Student: Which surface of the target does this minibinder cover?

Tutor: The target is a fungal glutathione S-transferase kappa. The binder lies across several loops and neighboring helices, where hydrophobic patches sit beside positively charged side chains. All structures here are models, so read every effect on binding as a prediction.

Student: The target sequence is: MAAPKITLYFDVVSPFAHIAFHVLKHSPTFAKCDITYVPIFLGGLLKACGSTPPIQIKNKAQWINQERRRWARYFSVPIVEKTPPGFPALTVAPQRALCAISKKAPERFVPAVEALFQSYWVEGNGQIGQPEGFGPVLEKVLGKDSTEQILKAMSQYEAKSLLLANTDRAFKSGAFGLPWFECTNPKGETEGFWGIDHLGQVAEFLGLDRSLDKGFRAVL

The starting binder is: DSNLFKALKELKKYAKKYPKDPKKVKKILKKIIKKYGIDDPDDIKVLYDSAYFLLSYFREKNN

The predicted pose of the binder on its target:
């Protein structure tokens, strides 16, 4: 029987992708999963689908702000009370940096994703989208010399093209928003799930034990 | 100093200023692309996709 597989498509700009990343990385319910994290460009995904950002409807922005705090609380995920200054951040540069890291320093990729989400959604770094804001974050994970190499590589064709290809991959798998979970169960069946509120269904589809994490009491 | 980031920052300013006028923002975006010398097709695509996202976001906040 193959290990259950999850591909999480994410953009640092998404608070629910932050929560999803934290849960997948830390929750004992997902501990035996083979998890792949794929950086995408949310603006490109929404354009490809013709989707409008969820905040377009009156009152829904307030609801979404409450929801990110509620789900973070249920799963014990640290998150800022107020949306970071200048939201939405322009995260294409740090997402391209993550693509470069995935190729040039793959063992540091997950730590780098964690550090960028921490900086933006836990520490409220409103400058996360520019090198002066995300560069120091990456330096703590990669060291100075490796960060310098990544800052060069993120501007080259391979990293730019990879981010767009990842975005297209997410779209072709059925994604229309983030977080998007592309899941393959031990029987080899693949299904897509959207949103943190579907993690209970993801766990069920993969045959996982939801009782290992009290955060699932909200999705029963 | 990334010219793409400067272009994106300026685009965000105008998408916020004119959220209900996508024709005007698209016209301004063409000027931004020229001003910052953006010639990489992937960067140009990012700018147009970002305009779509930012206009959609800021149009909602003004209702």
């Amino acid at each position: 029987m193959a290990a259950p597989k999850i591909t999480l498509y994410f953009d640092v700009v998404s608070p629910f992708a932050h929560i999803a990343f934290h849960v997948l990385k830390h929750s004992p319910t997902f501990a035996k999963c083979d998890i792949t994290y794929v950086p995408i460009f949310l603006g490109g995904l929404l354009k490809a689908c013709g989707s409008t950002p969820p905040i377009q409807i009156k009152n829904k922005a307030q609801w979404i702000n409450q929801e990110r705090r509620r789900w973070a609380r249920y799963f014990s995920v640290p998150i800022v009370e107020k949306t970071p200054p200048g939201f939405p951040a322009l995260t294409v540069a740090p997402q391209r940096a993550l693509c470069a890291i995935s190729k040039k320093a793959p063992e540091r990729f997950v730590p780098a994703v964690e550090a960028l989400f921490q900086s933006y959604w836990v520490e409220g770094n409103g400058q996360i989208g520019q090198p002066e804001g995300f560069g120091p974050v990456l330096e703590k994970v990669l060291g100075k010399d490796s960060t310098e190499q990544i800052l060069k590589a993120m501007s080259q064709y391979e990293a730019k093209s990879l981010l767009l290809a990842n975005t297209d991959r997410a779209f072709k798998s059925g994604a229309f928003g983030l977080p998007w979970f592309e899941c393959t169960n031990p029987k080899g069946e693949t299904e897509g799930f959207w949103g943190i509120d579907h993690l209970g269904q993801v766990a069920e589809f993969l045959g996982l034990d939801r009782s290992l994490d009290k955060g699932f009491r909200a999705v029963l | 100093d990334s010219n793409l980031f400067k272009a994106l920052k300026e685009l965000k300013k105008y998408a916020k200023k004119y959220p209900k006028d996508p024709k005007k923002v698209k016209k301004i975006l063409k000027k931004i692309i020229k001003k910052y010398g953006i010639d990489d097709p992937d960067d140009i695509k990012v700018l147009y996709d970002s305009a779509y996202f930012l206009l959609s976001y800021f149009r909602e906040k003004n209702n």

Is predicted binding preserved, improved, or reduced following D43K, V46Y and D49E?

Tutor: In binder helix 3, D43 forms salt bridges with target R96 and K160, V46 meets target F41 and V92, and D49 meets target F41, G44 and K47. Predicted binding is greatly reduced. No reliable pose emerges; charge repulsion and crowding are plausible causes.

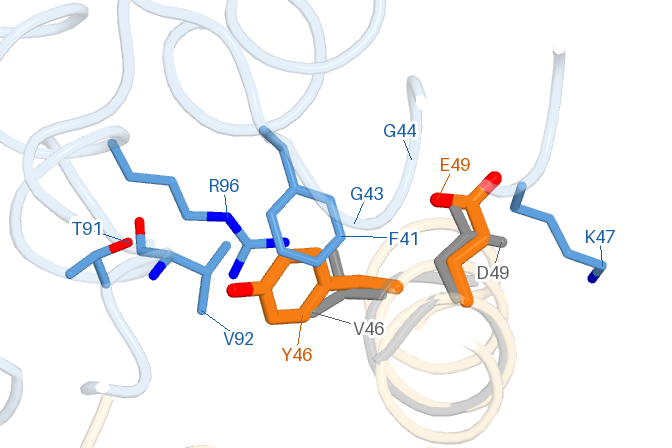
V46Y and D49E are overlaid on the earlier pose, with old side chains gray, new ones orange, and target residues including F41, K47 and V92 blue. Throughout, dashed lines are the polar contacts of just the one model drawn; a bond that most other predictions lack is treated as absent in the text.

Student: If we make L4M, L54P and E60D, do we lose predicted affinity?

Tutor: L4, in helix 1, grazes target V92 and R96. In helix 3, L54 contacts target L90, and E60 target I55 and Q56. Yes, predicted affinity falls sharply. M4 only brushes R96, while P54 and D60 hold no lasting contact. Proline may also disrupt the helix.

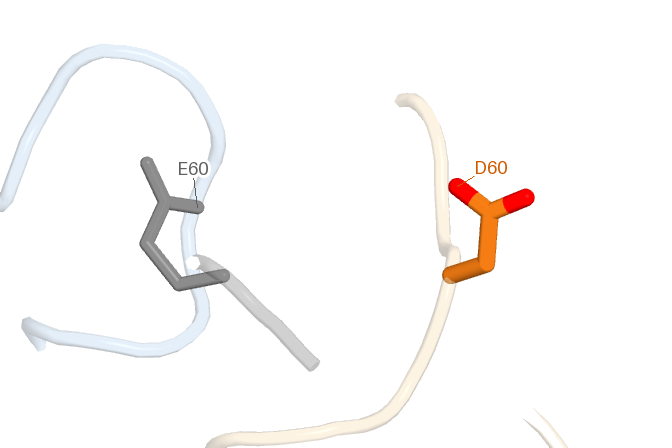
E60D is shown with the old binder overlaid on the new pose and no target residue close enough to draw.

Student: What happens with D49T, S50N, F53T and E60V?

Tutor: D49 and E60 sit as before; S50 skims target F41, and F53 rests against target G43, L46 and P88. Modelled binding gets much weaker. The pose is uncertain, though losing the aromatic ring could remove an anchor.

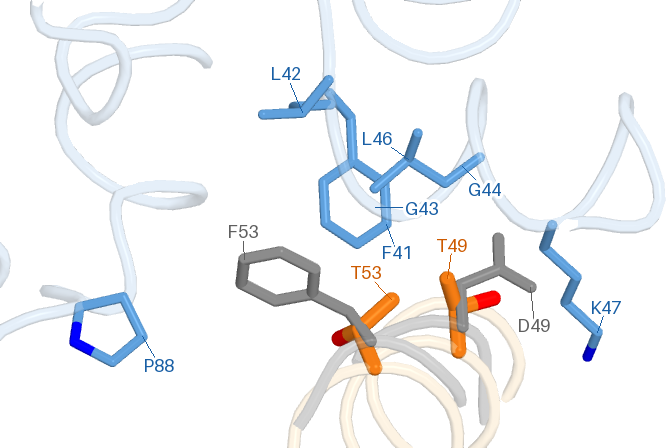
D49T and F53T are shown with target F41, G43, L46 and P88.

Student: Is the mutant with L8E, D42A, R59K and K61L predicted to bind more tightly or loosely than the running best?

Tutor: L8 grazes target L90 and V92, D42 contacts target K160 and L164, R59 brushes target Q56, and K61 has no steady partner. More tightly, by prediction, so this replaces the starting design as the running best. E8 packs against L90, A42 keeps K160, and K59 and L61 change little. Binder F5 gains target A93 and P131. Better helix 1 packing may contribute, but no swap is isolated.

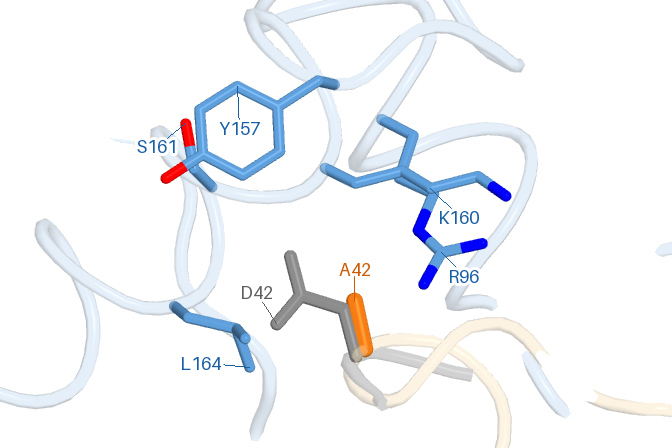
D42A is shown with target R96, K160 and L164.

Student: Does modelled binding get worse or better with A42W, D49T and E60W?

Tutor: A42 touches target K160, D49 target F41 and G44, and E60 target I55. Worse, by prediction. W42 adds target S161 and L164, T49 adds target K47, and W60 reaches target Q56, K60, A61 and I64. These added contacts don't explain the decline.

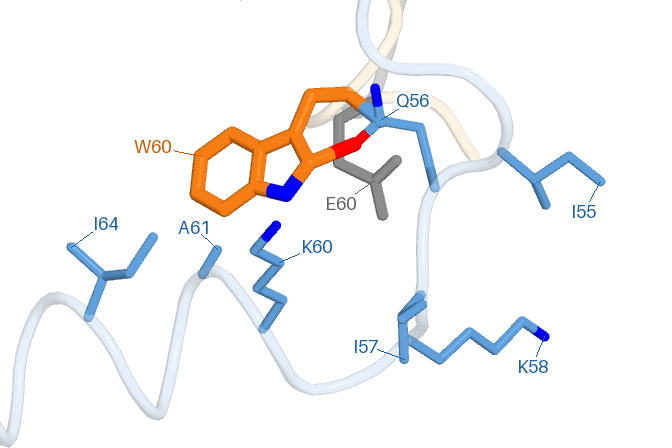
E60W is shown with target Q56, K60, A61 and I64.

Student: Rate A42G, D49T and S56A: helps, hurts, or neutral?

Tutor: A42 and D49 sit as just described, and S56 leans on target P53. It hurts predicted binding badly. G42 loses K160, A56 only skims P53, and T49 again adds K47. Lost packing and a more flexible helix may be responsible.

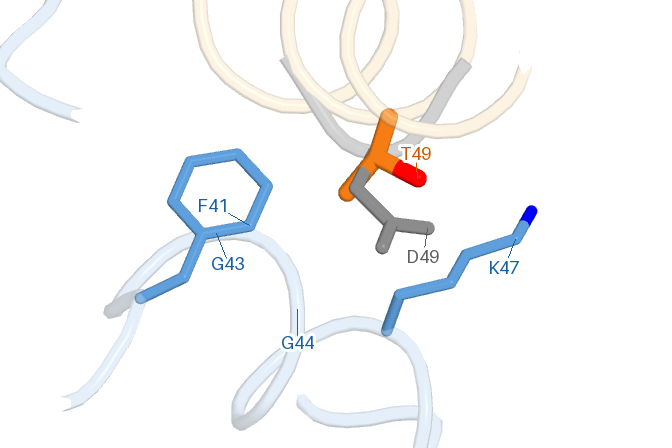
D49T is shown with target F41, G44 and K47.

Student: Is computed binding preserved, improved, or reduced following F5K, E8R, Y52E and E60D?

Tutor: F5 nestles against target A93, Q130, P131 and F134, E8 against target L90, and E60 against target I55. Y52 contacts target L46 and K47 and hydrogen-bonds to the target's S51 backbone. Computed binding is greatly reduced. K5 and E52 form salt bridges with target E132 and K47 respectively, R8 keeps L90, and D60 makes only glancing contacts. The new charge pairs apparently cannot replace aromatic packing.

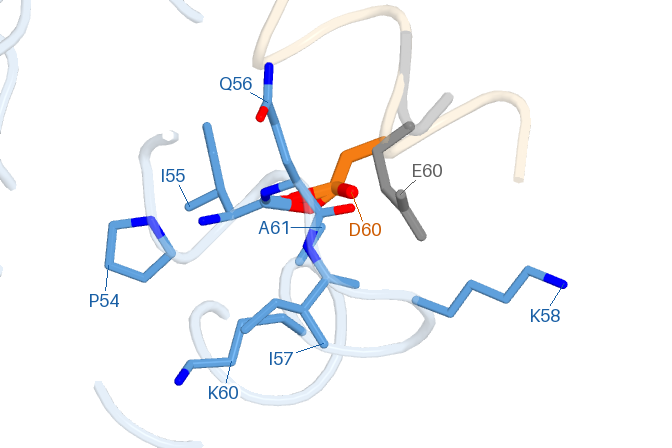
E60D is shown with target I55, Q56 and K60.

Student: If we make F5P, E8L and Y52V, are we expected to lose affinity?

Tutor: F5 still sits by target P131, E8 by target L90, and Y52 by target L46 and K47. Yes, predicted affinity falls. P5 keeps P131 and makes a backbone hydrogen bond to target Q130, and L8 keeps L90, but V52 loses steady contact. Valine is probably too short.

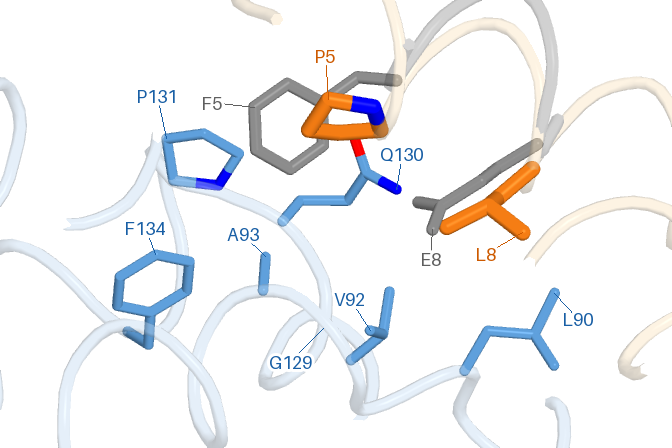
F5P and E8L are shown with target L90, Q130 and P131.

Student: What happens if we go with L4F, D49G and E60S?

Tutor: L4 only brushes target R96; D49 meets target F41 and G44, and E60 target I55. Predicted binding improves, making this the running best. F4 packs against target V92, while G49 and S60 touch the target lightly. Binder Y48 gains target K47, and binder L61 target A61. The new ring may help, and the smaller side chains may let their neighbors settle.

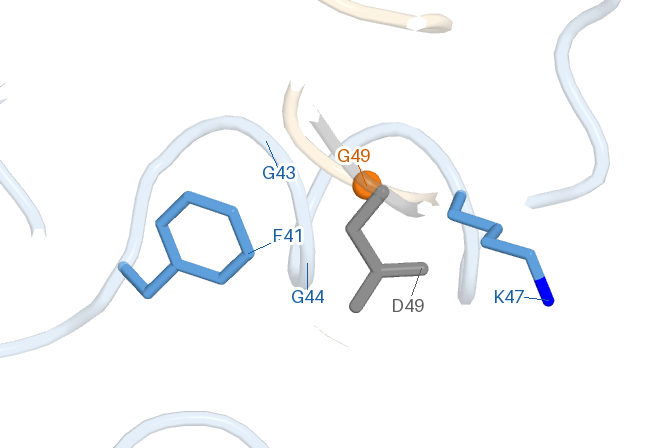
D49G is shown with target F41, G43, G44 and K47.

Student: Is the mutant with K45L, V46W, S50K and N62D expected to bind more tightly or loosely?

Tutor: K45 contacts target L164, V46 target F41 and V92, and S50 target L90; N62 has no steady partner. Far more loosely, the prediction says. There is no dependable pose, but tryptophan and lysine may crowd the interface's center.

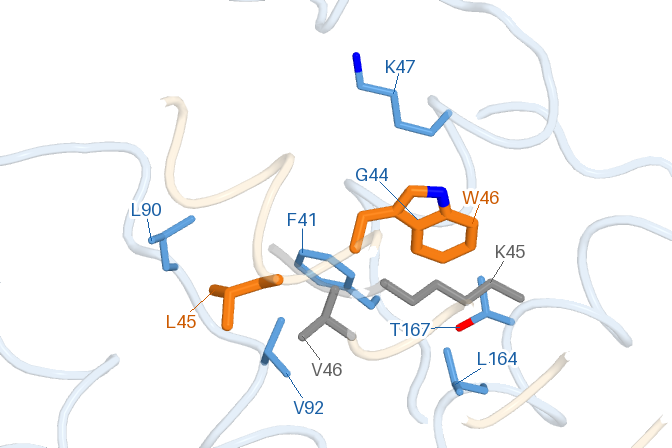
V46W and K45L are shown with target F41, V92 and L164.

Student: Does predicted binding get worse or better with K12S, S50M, S56W and K59I?

Tutor: K12 hydrogen-bonds to the target backbone at G86 and P88, and S50 meets target L90. S56 grazes target P53 and Q56, and K59 grazes Q56. Worse, in the model. M50 spreads over target F41, L90 and V92, and W56 and I59 both pack against P53. S12 loses the backbone bonds, which may outweigh those gains.

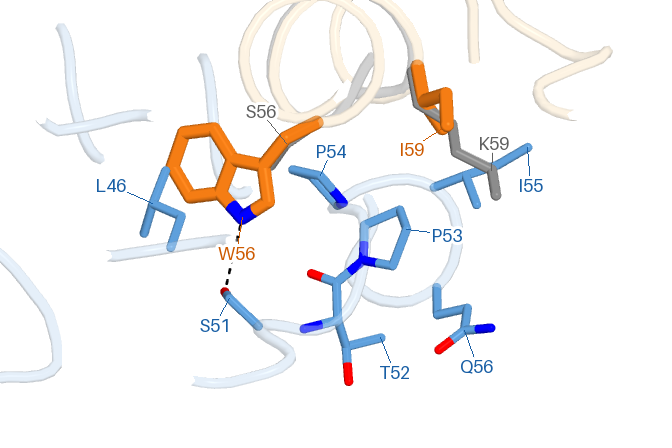
S56W and K59I are shown with target L46, S51 and P53.

Student: Rate F4L, V46A and K59R: helps, hurts, or neutral?

Tutor: F4 touches target V92, V46 target F41 and V92, and K59 brushes target Q56. Neutral by prediction, so the running best stays. L4 loses V92, A46 keeps both partners, and R59 hydrogen-bonds to the target's P54 backbone. Gains and losses may cancel.

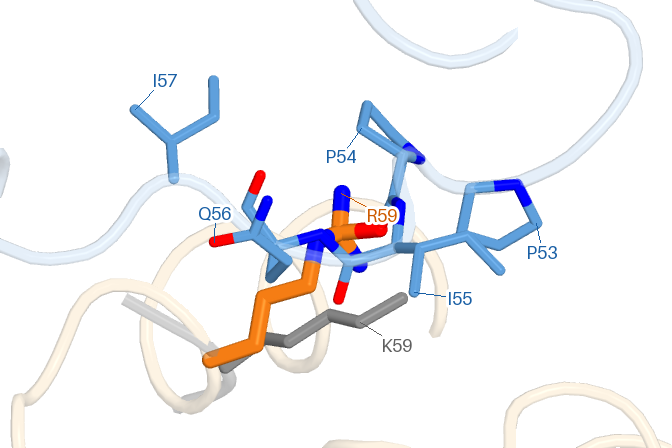
K59R is shown with target P53, P54 and Q56.

Student: Is modelled binding preserved, improved, or reduced following F4R, E8N, K12L and V46T?

Tutor: F4 and V46 share target V92, E8 meets target L90, and K12 holds the target backbone. Predicted binding is greatly reduced. N8 and T46 keep their packing, and T46 hydrogen-bonds to target R96. However, R4 puts positive charge near target R96 and K160, and L12 loses the backbone bonds, both plausible costs.

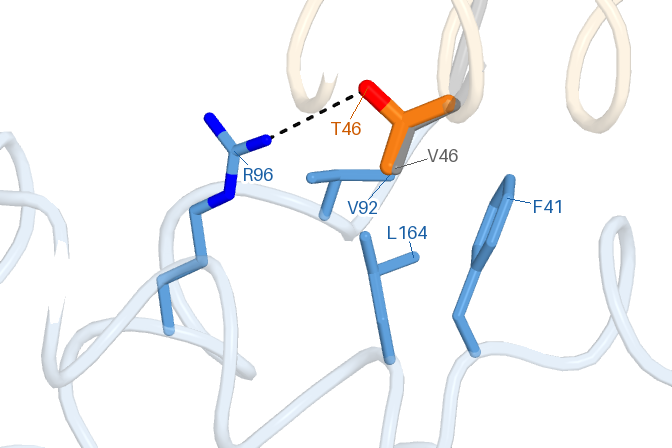
V46T is shown with target F41, V92 and R96.

Student: If we make P19H, K26Y, V46D and S56D, do we lose computed affinity?

Tutor: P19, in a loop, and K26, in helix 2, lack steady contacts. V46 meets target F41 and V92, and S56 grazes target P53 and Q56. No, we gain predicted affinity, and this becomes the running best. D46 keeps that packing and forms a salt bridge with target R96. Y26 reaches target T52, binder Y52, L55 and D56 meet target P54, and H19 stays free. Charge pairing and broader loop coverage may both contribute.

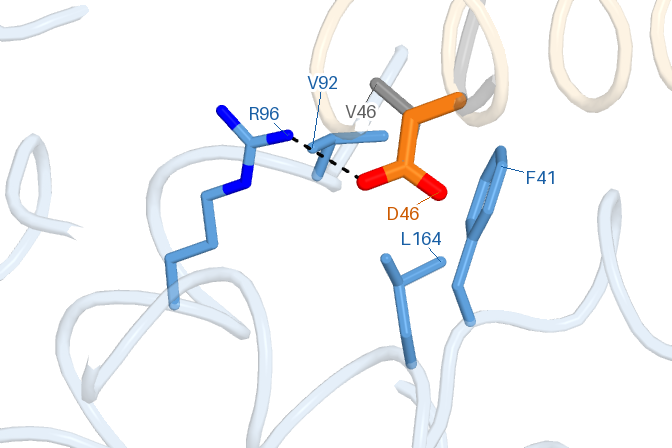
V46D is shown with target F41, V92 and R96.

Student: What happens with D43G, Y52H, D56P and L61M?

Tutor: D43 pairs with target R96 and K160. Y52 contacts target L46, K47, G50, S51 and P54, D56 target P54, and L61 target A61. Modelled binding gets much weaker. G43 loses the salt bridges and H52 covers less surface, while P56 and M61 keep their partners. Beyond those losses, glycine and proline probably destabilize helix 3.

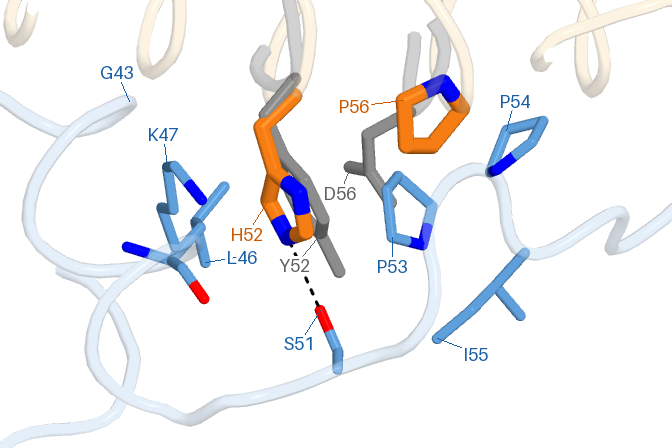
Y52H and D56P are shown with target L46, K47, S51 and P54.

Student: Is the mutant with G49D, D56N, K59R and L61K predicted to bind more tightly or loosely?

Tutor: G49 skims the target around G44 and K47. D56 meets target P54, K59 target P54 through Q56, and L61 target A61. Neither; it is predicted to bind about as well and isn't carried forward. D49 pairs with K47, N56 keeps P54, and R59 bonds to the target backbone. K61 loosens from A61 and binder Y48 loses K47, perhaps offsetting the gains.

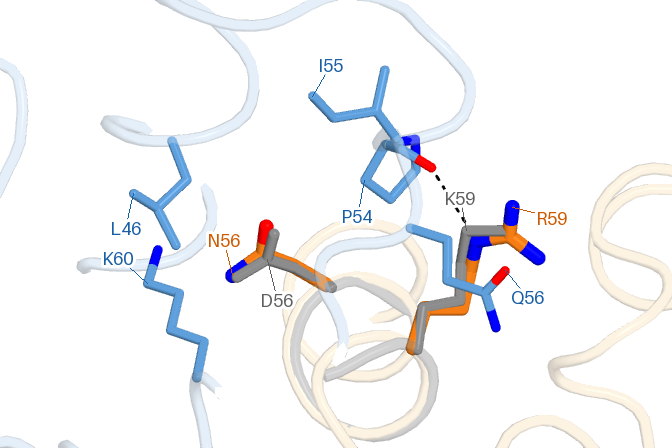
K59R and D56N are shown with target P54, I55 and Q56.

Student: Does computed binding get worse or better with S2K, F5Y, P22S and N62A?

Tutor: S2 has no steady partner, F5 meets target A93 and P131, P22 meets target P53, and N62 hydrogen-bonds to target N59. Neither, by prediction, so the running best stays. K2 remains free, Y5 and S22 keep their partners, and A62 loses the N59 bonds, suggesting those are dispensable.

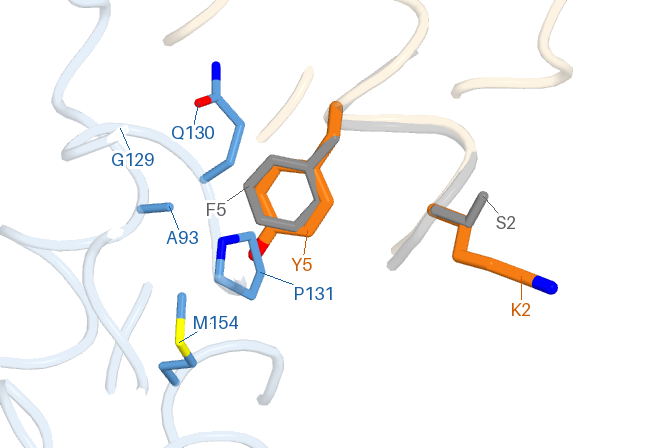
F5Y and S2K are shown with target A93, Q130 and P131.

Student: Which design is best overall?

Tutor: The one combining L8E, D42A, R59K and K61L, then L4F, D49G and E60S, then P19H, K26Y, V46D and S56D. It is predicted to bind far better than the start, with a confidently modelled interface. Its sequence is: DSNFFKAEKELKKYAKKYHKDPKKVYKILKKIIKKYGIDDPADIKDLYGSAYFLLDYFKSLNN

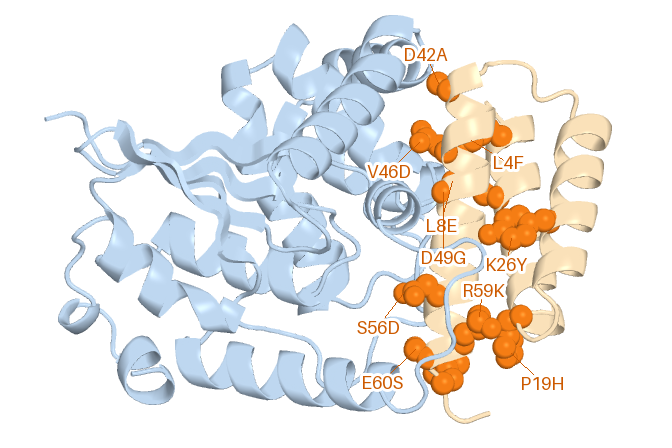
The whole final complex is shown with the target pale blue, the binder pale orange, and side chains that differ from the start as orange spheres.

Student: What does this target want from a binder?

Tutor: Because the swaps come in groups, individual preferences are inferences. The predictions favor acidic binder residues at 40, 43 and 46, facing target R96 and K160. They favor aromatics at binder 4 and 5, against target V92, A93 and P131, and at binder 52, 53 and 57, over target L46, F87, P88 and their neighbors. They also favor keeping binder K12 for its bonds to the target backbone, small residues at binder 46 and 50, and glycine or aspartate at 49.

They disfavor positive charge at binder 4 or 43, bulky rings at 46, threonine at 49, replacing Y52, and proline in helix 3. Extra contacts alone do not ensure better predicted binding.